Engineer: A tryptophan sits in a helix at the binding site of our target, a DUF1904 family protein from Lacrimispora sp. The binder is a nanobody, and both chains are numbered sequentially.

Target: MPRLVFKNIEKEDVKKFSLERVEELSRIIGCPQDWITFEYMENTVFNGGIDITKQSLYVEISWFKREQEIQDRLAAEIHSALDKQFGGAREITIIFYELEKENYYENGEHY

Starting binder: QVQLQESGGGLVQAGGSLRLSCAASGSLSGYPVTGWYRQAPGKQREFVAISSEDYIEYAGSVKGRFTISRDNAKNTVYLQMNSLEPEDTAVYYCNVNNRPDDYWGQGTQVTVSA

The predicted pose of the binder on its target:
């Protein structure tokens, strides 16, 4: 864990991002590469009735929070890599959700 | 809760070696991931090495010169540093973690003179 959910981005671009970035993200976070998941989520975004899906890119990150410095570096790396991948053409929003041990269940038990 | 204390830092000439130790206050059996980071004055903390059961990775700048290891019986993590260069001068921090929890040591100074 962390869990990265990508919205308003093509499935193949999420796959590409995951292959190219997992090593650097693991180094920033301080975790093994196989703890990091990259999920594609199909999405549509309207602004006052206008479909703006192609202009907006969201990355939502659920994780057991580390220091703010690590979070800032993680956000900067994700932003920089996606901005490069799309040639500066996408507005990129990154949102972190802090996980609580008592709310995270695996195999029927929480931490 | 685990408390970590690094030791083995100091002053060494370029080309020399040091072994850093990171003693844990309790069992490391619940913390499969160990790592070393370093911070030079005025710079961000940077990745040096990470290890888990089937996975070891080093920063490119130290690969081939540094070796991470651990001894569960002694509850100690190690960093063997060979062929040291002035650019390796930093405070070195050990880290142990599992998915929800991570713990950091207080750091030990390594200074490599030309």
């Amino acid at each position: 864990m962390p869990r990265l959910v990508f919205k308003n981005i093509e499935k193949e671009d999420v796959k590409k991002f995951s292959l190219e970035r997992v090593e650097e993200l693991s180094r920033i976070i301080g975790c093994p590469q196989d703890w990091i998941t990259f999920e594609y989520m199909e999405n549509t975004v309207f602004n006052g009735g206008i479909d703006i899906t192609k202009q907006s890119l969201y990355v939502e990150i659920s994780w057991f929070k580390r220091e703010q410095e690590i979070q800032d570096r993680l956000a900067a790396e994700i932003h920089s890599a996606l901005d490069k991948q799309f040639g500066g053409a996408r507005e990129i929003t990154i949102i972190f959700y802090e996980l609580e041990k008592e709310n995270y269940y695996e195999n029927g038990e929480h931490y | 809760q685990v408390q970590l204390q690094e030791s083995g830092g100091g002053l060494v000439q370029a080309g020399g070696s040091l072994r850093l130790s990171c003693a844990a206050s309790g069992s490391l059996s619940g913390y499969p991931v160990t790592g070393w980071y370093r911070q030079a004055p005025g710079k961000q903390r940077e990745f040096v090495a990470i290890s888990s059961e089937d996975y070891i990775e080093y920063a490119g700048s130290v690969k081939g010169r540094f070796t991470i290891s651990r001894d569960n019986a002694k509850n100690t993590v190690y960093l063997q540093m060979n062929s040291l260069e002035p650019e390796d001068t930093a405070v070195y921090y050990c880290n142990v973690n599992n998915r929800p929890d991570d713990y950091w040591g207080q750091g030990t100074q390594v200074t490599v003179s030309a």

Analyst: That is Trp35, and the binder also meets target Arg27, a loop from Gly30 to Pro32, Arg66 and Lys101. Each effect comes from judging a modelled interface, so structures and outcomes alike are computed, not measured.

Engineer: Take Glu57→Ser/Arg99→Lys/Asp101→Pro. Glu57 in CDR2 forms a salt bridge with target Arg27, while in CDR3 Arg99 rests on target Trp35 and Asp101 pairs with target Lys101. How does this alter recognition?

Analyst: Predicted recognition worsens sharply, and no reliable pose emerges. Removing two salt-bridging acids may be responsible, but the substitutions can't be separated.

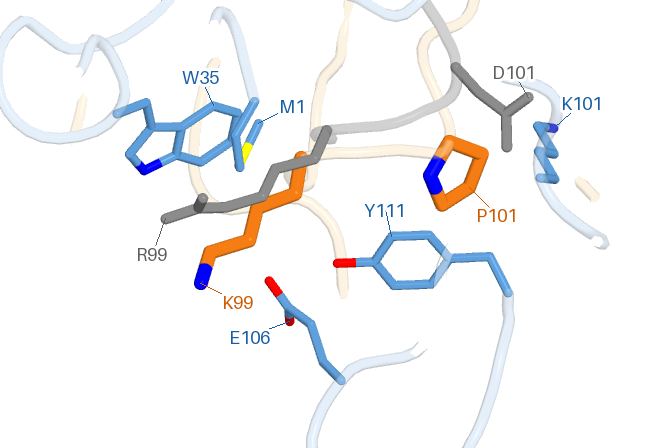
Arg99→Lys and Asp101→Pro near target Trp35 and Lys101, with old side chains gray, new ones orange and target residues blue. Dashes in these pictures mark polar contacts in a single prediction; a bond that most other predictions lack is treated as absent in the text.

Engineer: In Ser52→Asp/Asn98→His/Asp102→Gly, Ser52 in CDR2 grazes target Pro32, Asn98 brushes target Trp35 and Arg66, and Asp102 forms a salt bridge with that arginine. Is binding preserved?

Analyst: No, it's predicted to fall steeply, again without a trustworthy pose. Glycine gives up the charge pair and may loosen CDR3, though any of the three could contribute.

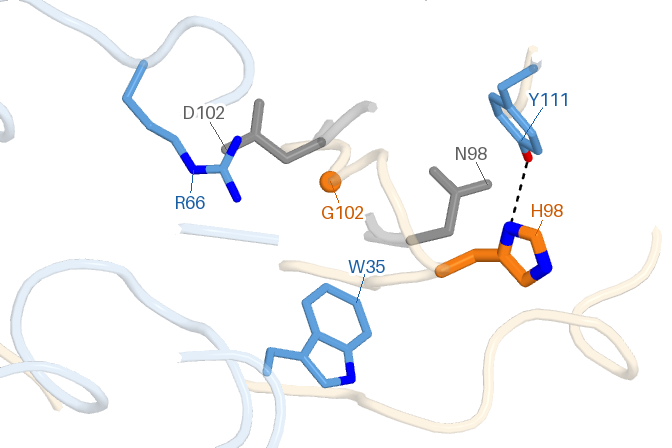
Asn98→His and Asp102→Gly beside target Trp35, Arg66 and Tyr111.

Engineer: Glu57 lies against both target Arg27 and the like-charged Glu23. Does Glu57→Asp alone enhance affinity?

Analyst: Yes, predicted affinity is enhanced, and this becomes the working design. Asp57 keeps the Arg27 salt bridge and remains near Glu23, but no longer presses on either. Binder Tyr55 gains a hydrogen bond to target Ser26, and Arg99 a salt bridge to target Glu106. The shorter acid probably supplies the charge with less crowding.

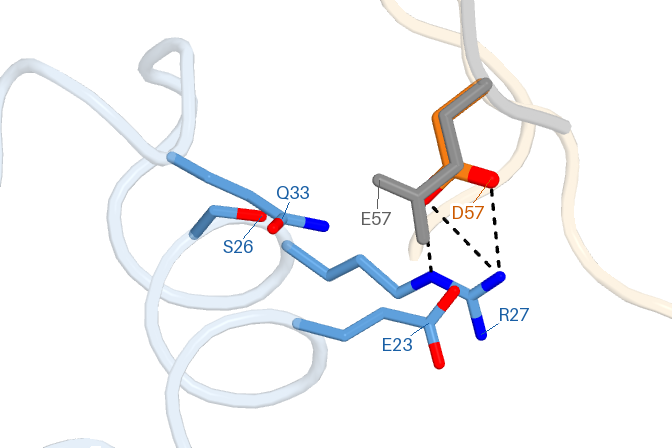
Glu57→Asp among target Glu23, Ser26, Arg27 and Gln33.

Engineer: What does Val33→Leu/Ser52→Leu/Asp101→Trp do to recognition? Val33 in CDR1 sits against target Pro32 and Trp35, Ser52 skims that proline, and Asp101 pairs with target Lys101.

Analyst: Computed recognition is much worse, with no dependable pose. All three side chains grow and a charge disappears, so crowding or the missing salt bridge could explain it.

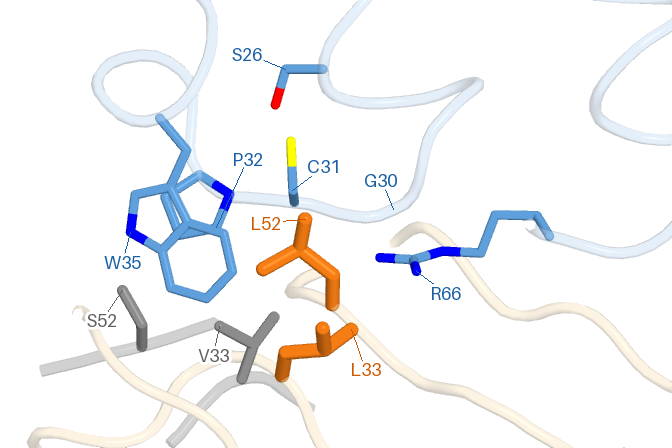
Val33→Leu and Ser52→Leu near target Pro32 and Trp35.

Engineer: Ala59 in CDR2 has no steady contact with the target. Does binding survive Ala59→Asp?

Analyst: It's greatly reduced in the prediction. Asp59 only brushes target Arg27, while hydrogen bonds vanish between Tyr55 and target Ser26 and between the Asn98 backbone and target Arg66. The acid may shift the binder without finding a partner, though these contacts hardly explain so large a drop.

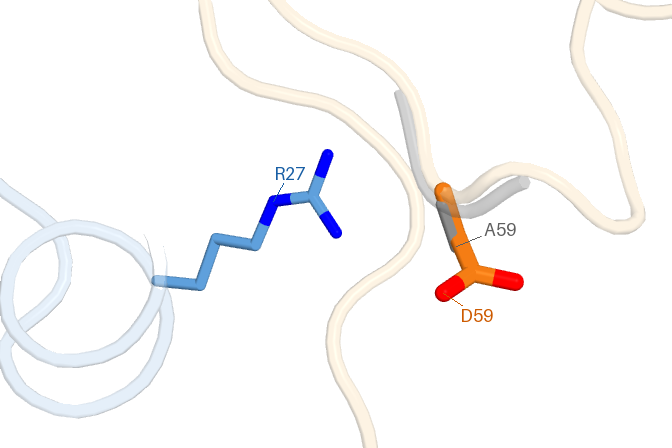
Ala59→Asp with target Arg27.

Engineer: Consider Ser52→Asp/Tyr55→Leu/Asp101→Tyr. Ser52 lightly touches target Pro32, Tyr55 lies on target Pro32 and Gln33 and hydrogen-bonds to Ser26 and Gln33, and Asp101 pairs with target Lys101. Is affinity enhanced?

Analyst: No, predicted affinity is greatly diminished, and the pose is uncertain. Leucine lacks tyrosine's ring and hydroxyl, but either accompanying substitution could be the cause.

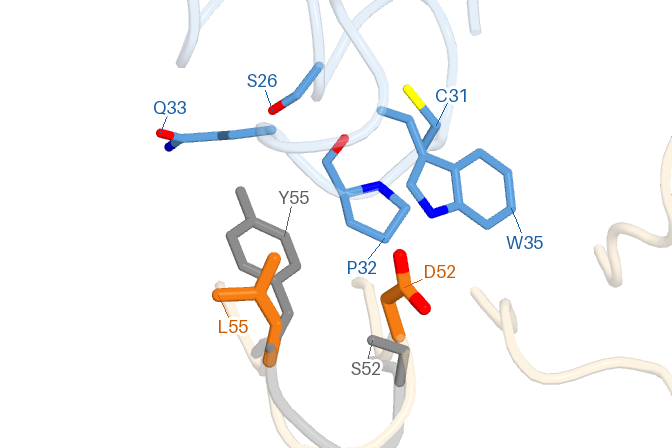
Tyr55→Leu and Ser52→Asp, laid onto the earlier design's pose, near target Ser26, Pro32 and Gln33.

Engineer: How does Asp101→Tyr by itself, replacing the partner of target Lys101, affect recognition?

Analyst: Modelled recognition deteriorates badly, leaving no credible pose. This one substitution is enough, which suggests that the site needs the negative charge, can't accommodate the ring, or both.

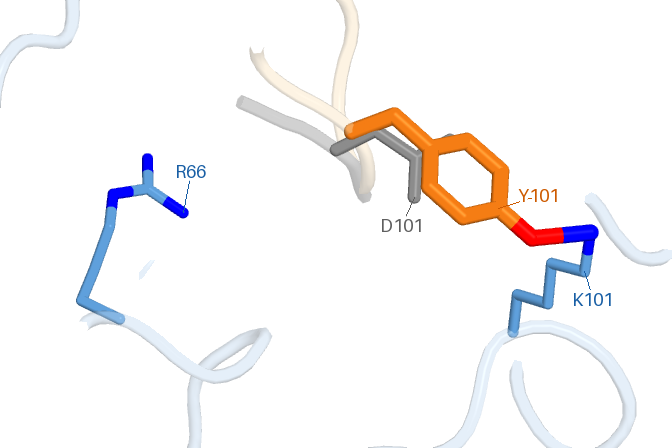
Asp101→Tyr beside target Arg66 and Lys101.

Engineer: In Ser52→Tyr/Asp57→Glu/Asp102→Glu, the serine grazes target Pro32 and the aspartates pair with target Arg27 and Arg66, respectively. Is binding preserved?

Analyst: No, predicted binding is reduced. Both salt bridges survive, and Tyr52 lies against target Pro32 and Trp35. However, framework Tyr37 loses its hydrogen bond to the Arg27 backbone, and Tyr55 loses hold of target Ser26 and Pro32. Added bulk may displace these neighbours, and the result fits the earlier preference for Asp57.

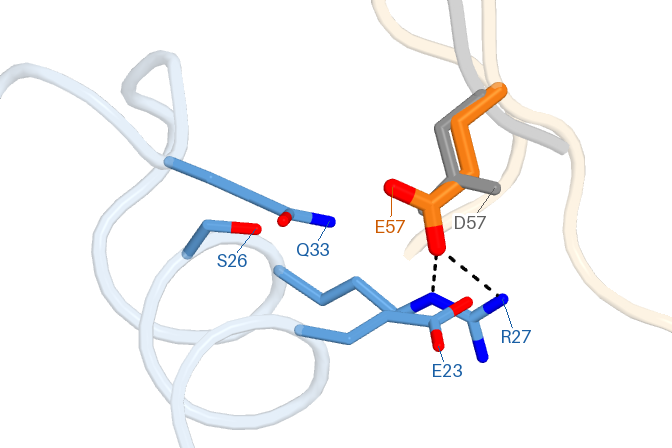
Asp57→Glu among target Glu23, Ser26, Arg27 and Gln33.

Engineer: Does Ser52→Arg, at that same light contact with target Pro32, raise affinity over the working design?

Analyst: No, computed affinity is comparable, so serine stays. Arg52 leans on Pro32 and forms a salt bridge with target Asp34, and Asn97 gains a hydrogen bond to target Arg66. Tyr55 loses its bonds to target Ser26 and Gln33, so gains and losses may cancel.

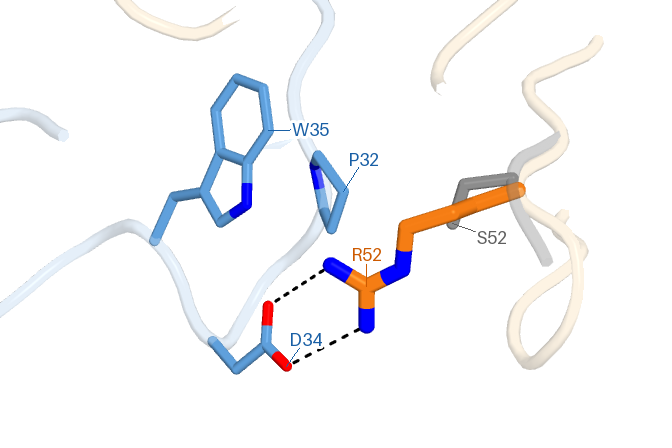
Ser52→Arg near target Pro32, Asp34 and Trp35.

Engineer: Pro100 in CDR3 nestles against target Phe64, Lys101 and Tyr111. How does Pro100→Ala change recognition?

Analyst: Predicted recognition improves greatly, and Ala100 joins the working design. It touches the same three residues, and Arg99 now reaches target Tyr111, although the salt bridges from Arg99 to target Glu106 and Asp102 to target Arg66 go. Removing the proline ring may let the loop settle better; the contacts alone don't explain the size of the gain.

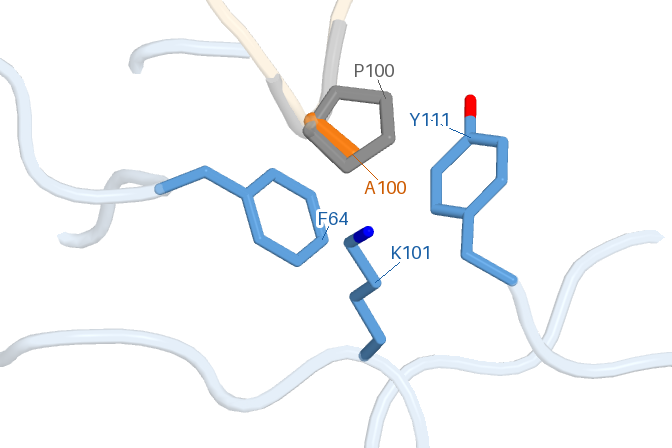
Pro100→Ala against target Phe64, Lys101 and Tyr111.

Engineer: Does binding hold with Ser52→Arg/Asp57→Arg/Asn97→Gln? Ser52 skims target Pro32, Asp57 pairs with target Arg27, and Asn97 in CDR3 hydrogen-bonds to the backbone of target Gly30.

Analyst: No, it's expected to weaken severely. Arg52 pairs with target Asp34, and Gln97 keeps the Gly30 bond while adding target Trp35 and Arg66. Arg57 reaches target Ser26 and Gln33 but puts positive charge beside Arg27, whose backbone bond with Tyr37 is lost. Charge reversal is the likeliest cause, though it isn't isolated.

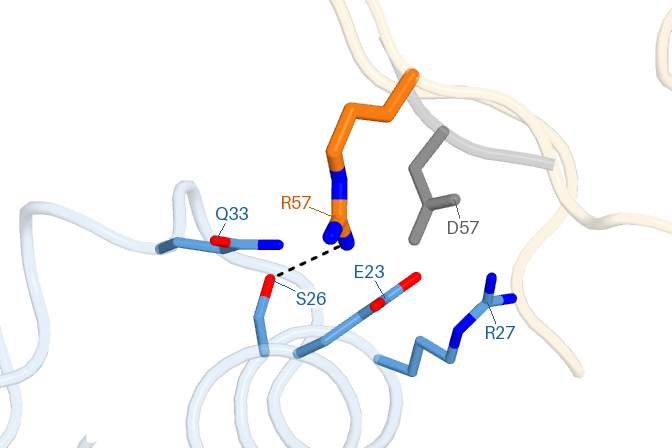
Asp57→Arg among target Glu23, Ser26, Arg27 and Gln33.

Engineer: In Ile50→Leu/Asn98→Trp/Asp101→Gln, Ile50 in CDR2 covers target Gly30 and Cys31, the Asn98 backbone bonds to target Arg66, and Asp101 pairs with target Lys101. Is affinity enhanced?

Analyst: No, modelled affinity is much diminished. Leu50 keeps the same contacts, but Trp98 finds no steady partner, Gln101 only grazes Lys101, and Ala100 leaves target Tyr111. That points toward the CDR3 substitutions, without distinguishing between them.

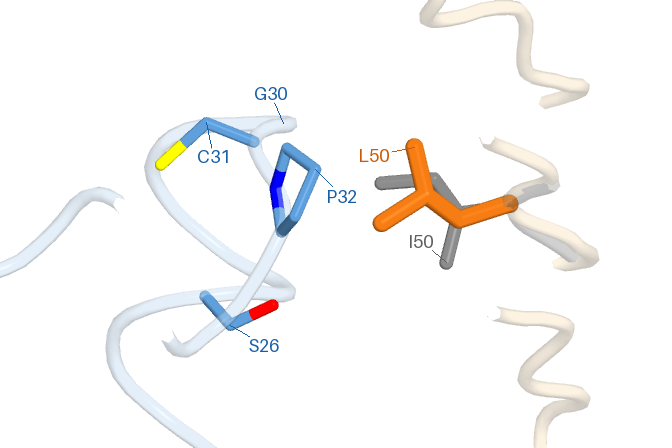
Ile50→Leu near target Ser26, Gly30, Cys31 and Pro32.

Engineer: Tyr58 in CDR2 hydrogen-bonds through its backbone to target Arg27. What does Tyr58→His do to recognition?

Analyst: Predicted recognition is about unchanged, and tyrosine stays. His58 makes the same bond, presumably because a main-chain contact depends little on the side chain. Binder Trp104 slips off target Ile70 at no evident cost.

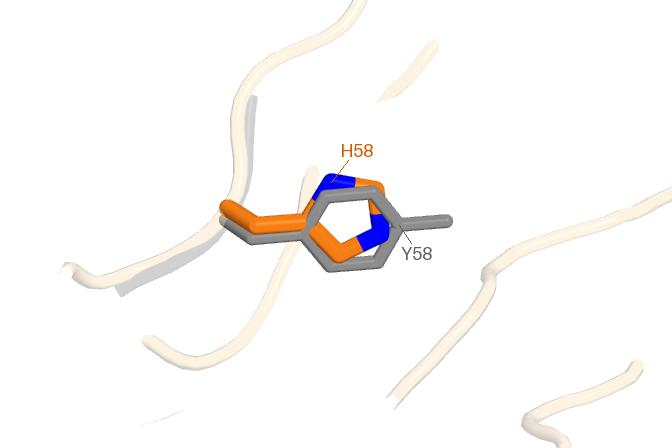
Tyr58→His, with no target residue close enough to be drawn.

Engineer: Arg99 rests on target Trp35 and Tyr111. Is binding preserved in Arg99→Leu?

Analyst: Yes, essentially preserved in the prediction, though the substitution isn't carried forward. Leu99 keeps both aromatic contacts and adds target Met1, while Trp104 again leaves target Ile70. Nonpolar contact seems to matter more here than charge.

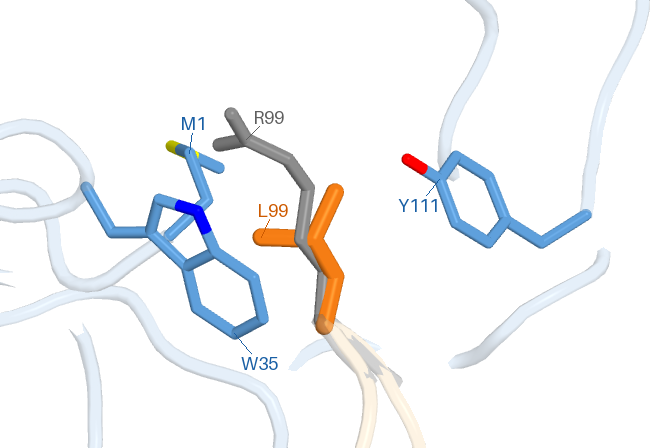
Arg99→Leu beside target Met1, Trp35 and Tyr111.

Engineer: Take Ile50→Leu/Arg99→Pro/Asp102→Ser. Ile50 covers target Gly30 and Cys31, Arg99 meets target Trp35 and Tyr111, and Asp102 leans on target Arg66. Does affinity rise?

Analyst: Yes, predicted affinity is enhanced, and all three enter the working design. Those contacts persist, and Pro99 adds a backbone hydrogen bond to Arg66, although Tyr55 loses its bonds to target Ser26 and Gln33 and Trp104 leaves target Ile70. Proline may steady the loop against the aromatic rings, and Asp102 had already lost its salt bridge, but no single substitution can take the credit.

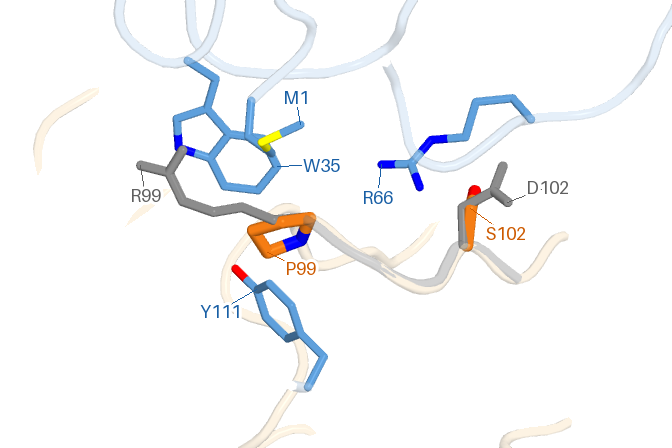
Arg99→Pro and Asp102→Ser near target Trp35, Arg66 and Tyr111.

Engineer: Asn97 hydrogen-bonds to the backbone of target Gly30. How does Asn97→Ala alter recognition?

Analyst: Computed recognition is about the same, so asparagine stays. Ala97 gives up the bond and just brushes target Arg66, while the binder's own Pro32 comes to rest on target Trp35. Either the bond contributes little or the new contact offsets its loss.

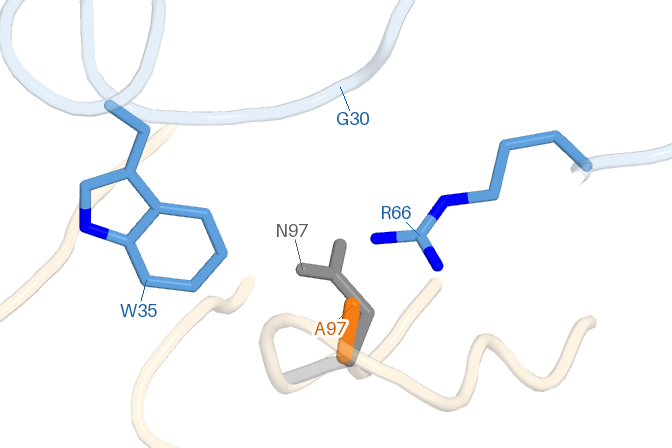
Asn97→Ala near target Gly30, Trp35 and Arg66.

Engineer: Which design is best overall?

Analyst: The one carrying Ile50→Leu/Glu57→Asp/Arg99→Pro/Pro100→Ala/Asp102→Ser. It's predicted to bind far better than the starting nanobody, with a confidently modelled interface.

Its sequence: QVQLQESGGGLVQAGGSLRLSCAASGSLSGYPVTGWYRQAPGKQREFVALSSEDYIDYAGSVKGRFTISRDNAKNTVYLQMNSLEPEDTAVYYCNVNNPADSYWGQGTQVTVSA

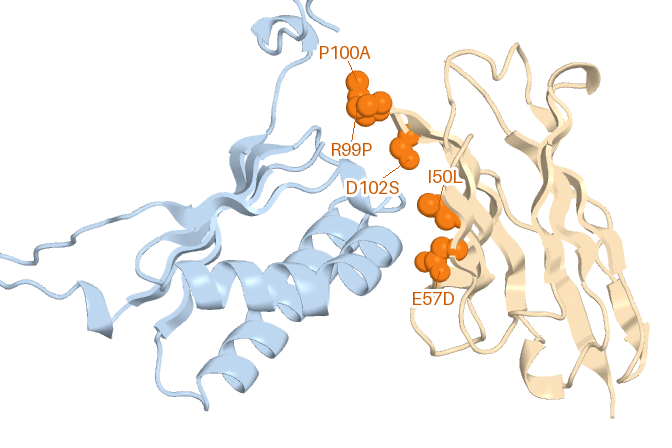
The whole final complex, with the target pale blue, the binder pale orange and side chains that differ from the start as orange spheres.

Engineer: What does this target want from a binder?

Analyst: The predictions favor two short acids, Asp57 facing target Arg27 and Asp101 facing target Lys101. In CDR3 they favor alanine over proline at binder position 100, against target Phe64 and Tyr111, and a side chain at 99 that can lie on target Trp35 and Tyr111, with no charge required. Binder Val33, Leu50 and Tyr55 cover the target's Gly30 to Trp35 stretch, and framework Tyr37 and Phe47 hold Arg27, although none is substituted alone. Binder positions 52, 58 and 97 each tolerate a substitution without benefit, and 102 can do without its acid in the final design.

The predictions disfavor an aspartate at binder position 59 and a longer or positive side chain at 57. Every design that replaces Asp101 also fares much worse, though only tyrosine is tried there alone.